Editing a minibinder against a Bacteroidota EGF-like domain-containing protein

The target: MMSRNLLVIPVTLLMLTLTNCGDRRSCDDVVCGNNQSCINGNCYCLDGYEGPECQSIAAQKYVGNYTVVANCFQGSYIGAPFDFILWDGAYPNRVTFGNFMNQGSVDAFIYTSPANEGNIIEFAVNRGSFQANVSGQYLNNTGAGDILLNVQYYFGSQYGECQLTYYKQ

The starting binder, 81 residues long: MVSKERLAEIVEEYDENELDLGLEVDAGNITIDSYFRNPKSETVFFEVQSGDKVYTFVVKIDKDTGDVQKIRLFSIYPAPN

The site lies on the target's strands, including Arg94, Phe109, Tyr111 and the stretch from Glu122 to Asn126, and on loops bearing Asp47 and Tyr91 to Asn93. The binder faces it with four strands. Every structure and binding change here comes from a computational model, and none is measured. Each round edits the working design, the best binder so far, and is compared with it.

Q: In round 1, what is the predicted binding outcome of Y35N?

A: A reduction. The binder's Tyr35, on strand 1, rests against target Asn126 and hydrogen-bonds to it. With asparagine, the model cannot place the binder reliably. Asparagine can form hydrogen bonds too, so the ring's reach and surface are probably what is missed. Tyr35 stays.

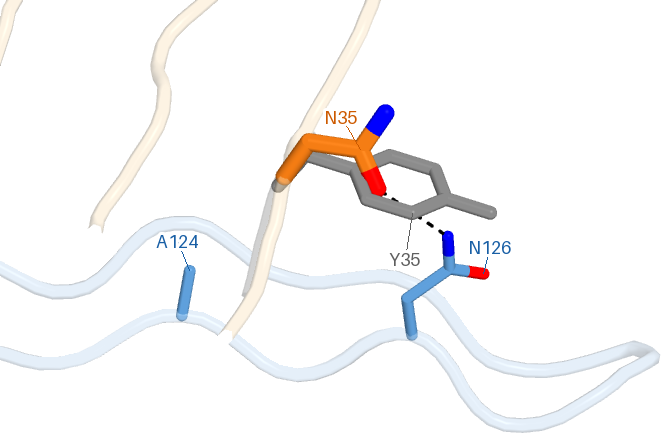
Y35N beside target Ala124 and Asn126, with the old side chain gray, the new one orange and target residues blue. Only one of the repeated predictions is pictured each time, with dashes for its possible hydrogen bonds; the description keeps to bonds found in a majority of the models.

Q: With L21G and F45K, is the binder expected to hold more tightly or more loosely?

A: More loosely, with an uncertain placement, so both are dropped. The binder's loop residue Leu21 has no lasting target contact, but Phe45 on strand 2 lies against target Phe109, Glu122, Phe123 and Ala124. Putting a charge in place of that ring is the likelier cause, though glycine could also loosen the fold.

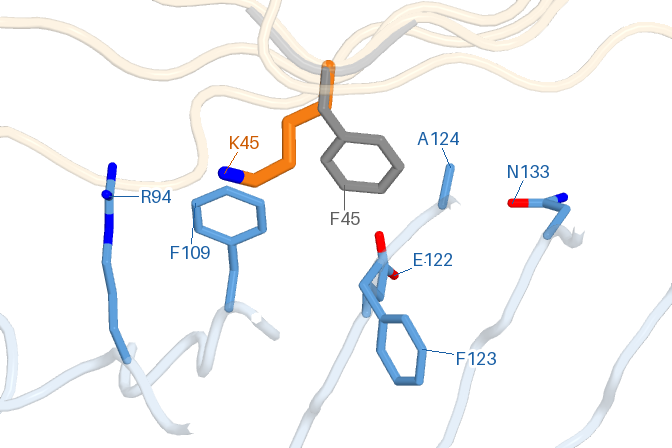
F45K, overlaid on the earlier pose, near target Phe109, Glu122, Phe123 and Ala124.

Q: Do D33F, R72N and Y77K together enhance predicted binding?

A: No, they reduce it and are discarded. The binder's Asp33 on strand 1 only grazes target Phe109. On strand 4, Arg72 brushes target Tyr111 and Glu122, while Tyr77 leans on target Tyr91. The variant has no dependable binding position, and the blame cannot be divided.

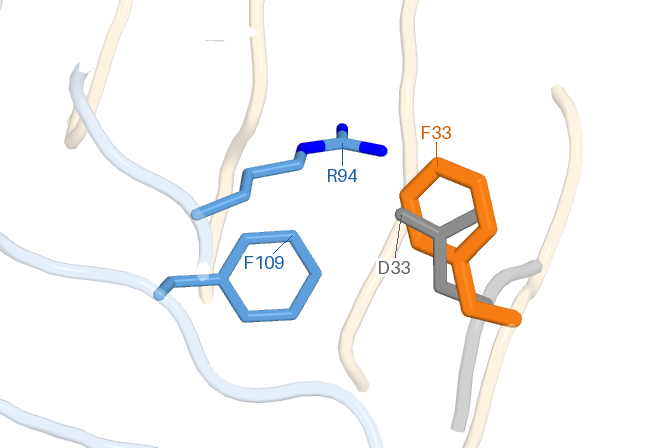
D33F, overlaid on the earlier pose, near target Arg94 and Phe109.

Q: Assume G22D and F36Q are introduced. Is binding predicted to drop?

A: Yes, and the docking becomes uncertain, so neither is kept. The binder's Gly22 is a loop residue with no regular target partner. Phe36 on strand 1 spreads across target Gln131, Ala132, Asn133, Gln152 and Tyr154. Flexible, polar glutamine probably covers that patch poorly, although this round does not isolate it.

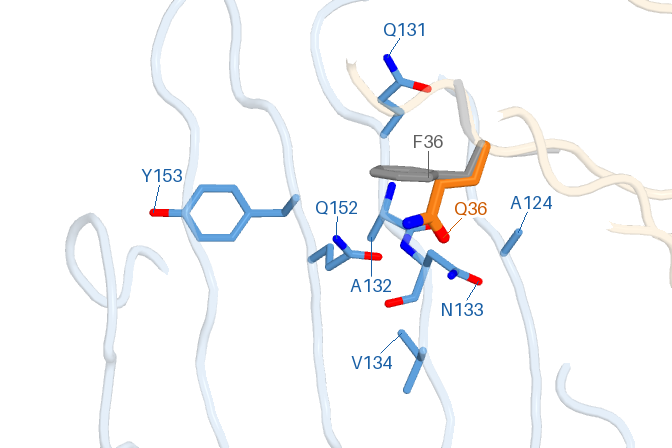
F36Q, overlaid on the earlier pose, near target Gln131, Ala132, Asn133 and Gln152.

Q: Do S75G and Y77H weaken or strengthen the modelled grip?

A: They strengthen it greatly, and both enter the working design. On strand 4, the binder's Ser75 gives up a hydrogen bond to target Asn93, and glycine merely skims that residue and target Asp47. His77 keeps the old tyrosine's contact with target Tyr91, adds Pro92 and hydrogen-bonds to Asn93. Binder Thr56, on strand 3, also gains a hydrogen bond to target Arg94. The smaller pair may let the strand settle against this loop, but neither edit earns the credit alone.

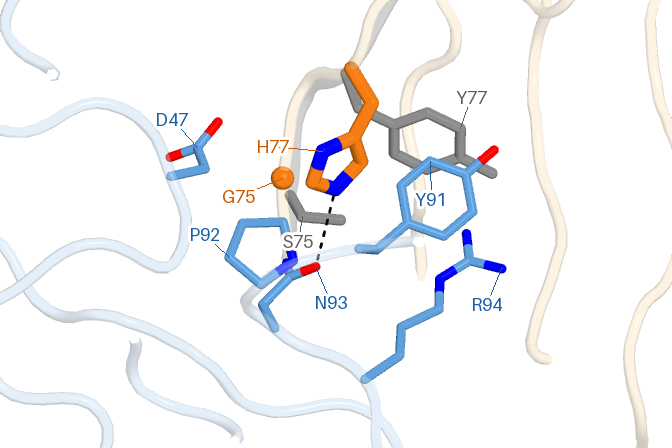
Y77H and S75G beside target Asp47, Tyr91, Pro92, Asn93 and Arg94.

Q: What does the model make of D33S with N38T?

A: A large reduction in predicted binding, so both are rejected. On strand 1, the binder's Asp33 now sits against target Phe109, and Asn38 against target Tyr154. The replacements may reach those rings less well, but the variant's placement is too doubtful to tell.

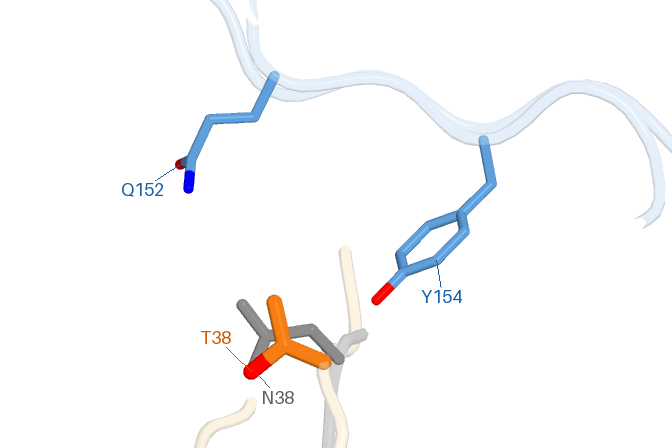
N38T near target Gln152 and Tyr154.

Q: Is the variant with R37T and F74M predicted to bind more tightly or more loosely?

A: Neither; it binds about as well in the model, and the working design stands. Binder position 37, on strand 1, hydrogen-bonds to target Gln131 through its backbone, which threonine preserves. On strand 4, Met74 keeps Phe74's contacts with target Tyr111 and Glu122 but loses Phe109, Ile110 and a backbone bond to Asn93. The contacts do not explain why this costs so little.

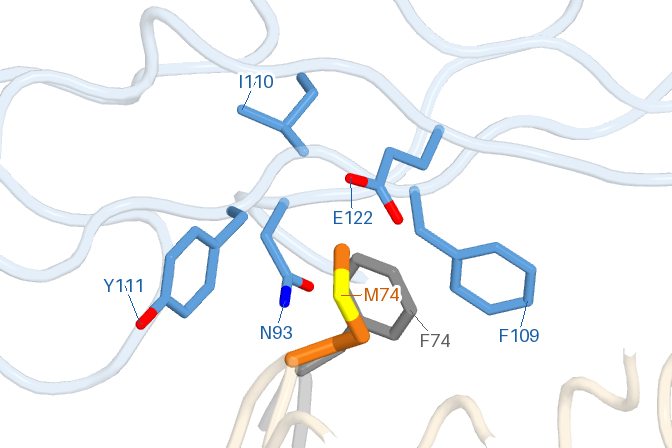
F74M among target Asn93, Phe109, Ile110, Tyr111 and Glu122.

Q: Does F74Y enhance computed binding?

A: No, it reduces it, and Phe74 stays. The tyrosine keeps the ring's packing, and gains a hydrogen bond to target Glu122. However, its backbone bond to target Asn93 goes, and binder Thr56 loses hold of target Arg94 and Phe109. In this design, accommodating the hydroxyl may shift the neighbouring contacts.

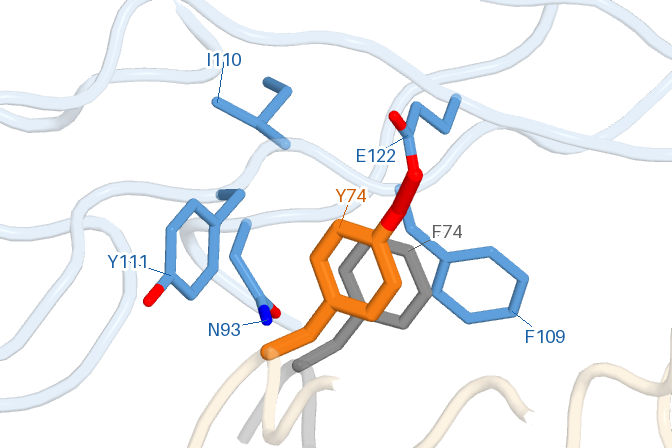
F74Y among target Asn93, Phe109, Ile110, Tyr111 and Glu122.

Q: Suppose we introduce Y35E. Is binding predicted to drop?

A: Yes, steeply, so the edit is dropped. The binder's Tyr35 again gives up its place against target Asn126, and no convincing complex emerges. Glutamate, like asparagine, offers hydrogen bonding without a ring, and its charge may add a penalty for burial.

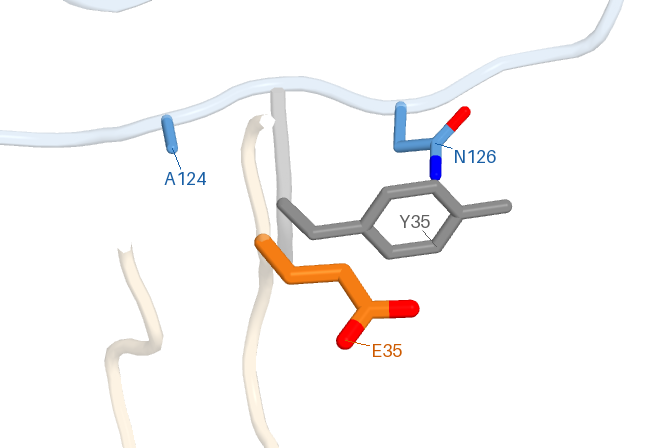
Y35E beside target Ala124 and Asn126.

Q: Do A27P and T43I weaken or strengthen the predicted grip?

A: They strengthen it, and both are carried forward. The binder's loop position 27 makes no stable target contact with either residue. On strand 2, Thr43 hardly reaches target Asn133, whereas the larger Ile43 presses against it. That closer fit is a plausible cause, though proline might also help by stiffening the loop.

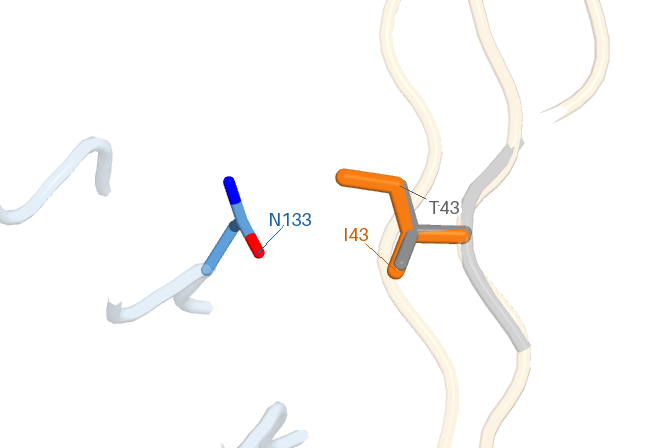
T43I beside target Asn133.

Q: What is the predicted outcome of combining S34N, F36H and F45H?

A: A large reduction, with no trustworthy placement, and none is kept. The binder's Ser34, on strand 1, nestles against target Ala124 and hydrogen-bonds to its backbone, where asparagine may be too bulky. Phe36 and Phe45, both broad packing residues, become smaller and more polar. Any of these edits could be responsible.

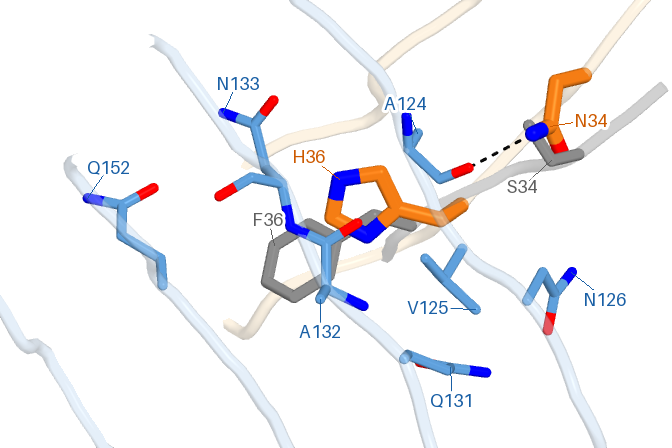
F36H and S34N near target Ala124, Asn126, Gln131, Asn133 and Gln152.

Q: Should we expect D33L to bind more tightly or more loosely?

A: More tightly, by the model's estimate, and Leu33 joins the working design. Both side chains lie against target Phe109, but a hydrocarbon probably suits that aromatic face better than a carboxylate, which prefers water. Phenylalanine here came with other edits, so its own effect is unknown.

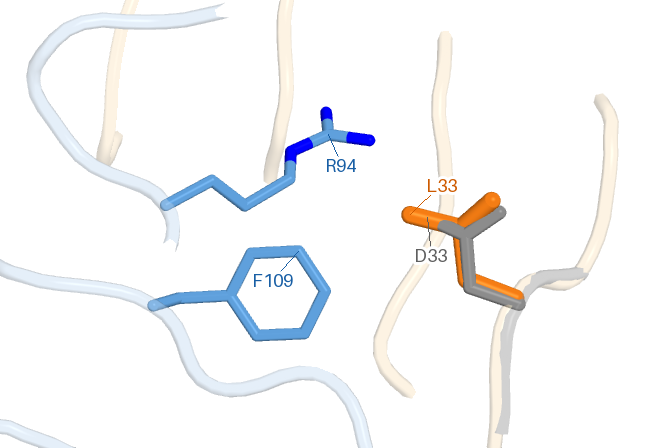
D33L near target Arg94 and Phe109.

Q: Do R37I, E47D and V58G enhance modelled binding?

A: Yes, and all are adopted. The binder's Ile37 keeps the backbone bond to target Gln131, and its Asp47, on strand 2, keeps the glutamate's salt bridge to target Arg94. On strand 3, Gly58 gives up valine's faint contact with target Glu122. Binder Tyr35 also loses a hydrogen bond to target Asn126, though their backbones are bonded in the resulting model. These contacts do not explain the gain.

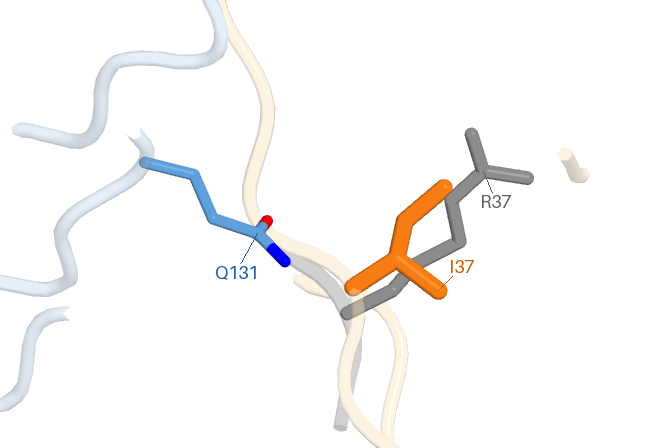
R37I beside target Gln131.

Q: Assume F36H is introduced alone. Is binding predicted to drop?

A: Yes, sharply, and Phe36 stays. The binder's phenylalanine covers the target patch from Gln131 across to Tyr154, and with histidine the model finds no secure arrangement. A ring alone is evidently not enough; the position seems to need phenylalanine's size and nonpolar face.

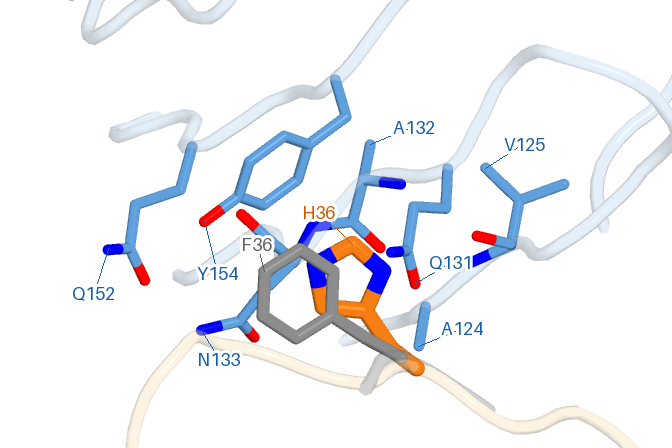
F36H, overlaid on the earlier pose, near target Gln131, Ala132, Asn133, Gln152 and Tyr154.

Q: Does F74Y with P80A weaken or strengthen the computed grip?

A: Neither; it is essentially unchanged, and the pair is not adopted. Binder loop position 80 has no consistent target contact either way. Tyr74 again hydrogen-bonds to target Glu122, this time keeping the backbone bond to Asn93 but losing Ile110. Binder Ile76 loses its backbone bond to target Asp47. In both settings, the hydroxyl's new bond seems to be paid for elsewhere.

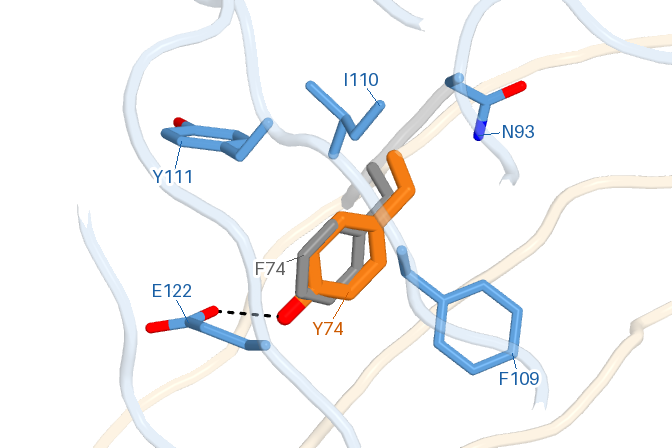
F74Y with target Asn93, Phe109, Ile110, Tyr111 and Glu122.

Q: What is the expected binding outcome of R72L with I76K?

A: A large reduction, with the docking left unresolved, so both are discarded. On strand 4, the binder's Arg72 now lies along target Tyr111 and forms a salt bridge with Glu122, which leucine cannot do. Ile76 bonds to target Asp47 through its backbone, which lysine could in principle retain. The lost charge pair is therefore the likelier cause, though it is not isolated.

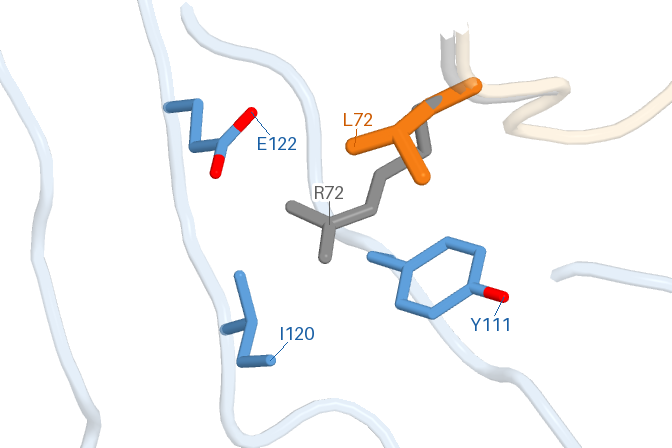
R72L, overlaid on the earlier pose, near target Tyr111, Ile120 and Glu122.

Q: With F36I and H77Y, is predicted binding tighter or looser?

A: Much looser, with no reliable placement, and neither is kept. Branched isoleucine lacks the flat face that binder Phe36 presents to the target. Restoring tyrosine at binder position 77 may also forfeit histidine's hydrogen bond to target Asn93. The starting binder tolerated Tyr77, so suspicion falls more on Ile36.

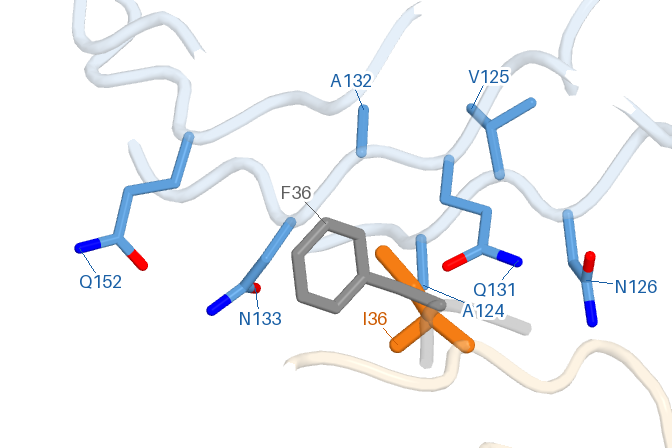
F36I near target Gln131, Ala132, Asn133 and Gln152.

The best design overall carries A27P, D33L, R37I, T43I, E47D, V58G, S75G and Y77H. It is predicted to bind far better than the starting binder, with a confidently modelled interface.

Its sequence: MVSKERLAEIVEEYDENELDLGLEVDPGNITILSYFINPKSEIVFFDVQSGDKVYTFGVKIDKDTGDVQKIRLFGIHPAPN

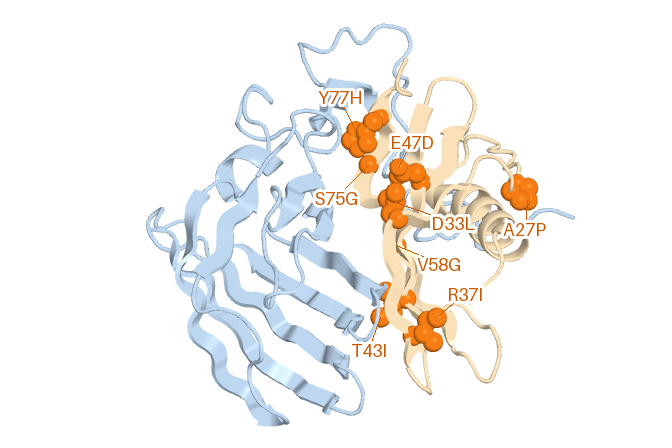
The whole final complex, with the target pale blue, the binder pale orange and side chains that differ from the start as orange spheres.

So what does this target want? The predictions favor an aromatic core on the binder: Tyr35 on target Asn126, Phe36 across the Gln131 and Tyr154 patch, and Phe45 and Phe74 around target Phe109 and Glu122. Beside it they favor nonpolar Leu33 on target Phe109 and, less certainly, Ile43 on target Asn133. The binder's Gly75 and His77 are favored as a pair at the target loop from Tyr91 to Asn93.

The best model also keeps small Ser34 against target Ala124 and Asn38 on target Tyr154. It matches charges, with binder Lys70 and Arg72 facing target Glu122, and binder Asp47, joined by polar Thr56, facing target Arg94. Binder position 37 works through its backbone and appears tolerant.

The predictions argue most clearly against replacing Tyr35 or Phe36 with smaller polar residues and, from combined edits only, against disturbing Phe45 or Arg72. They give no reason to add a hydroxyl at position 74, since its extra hydrogen bond brings no net gain.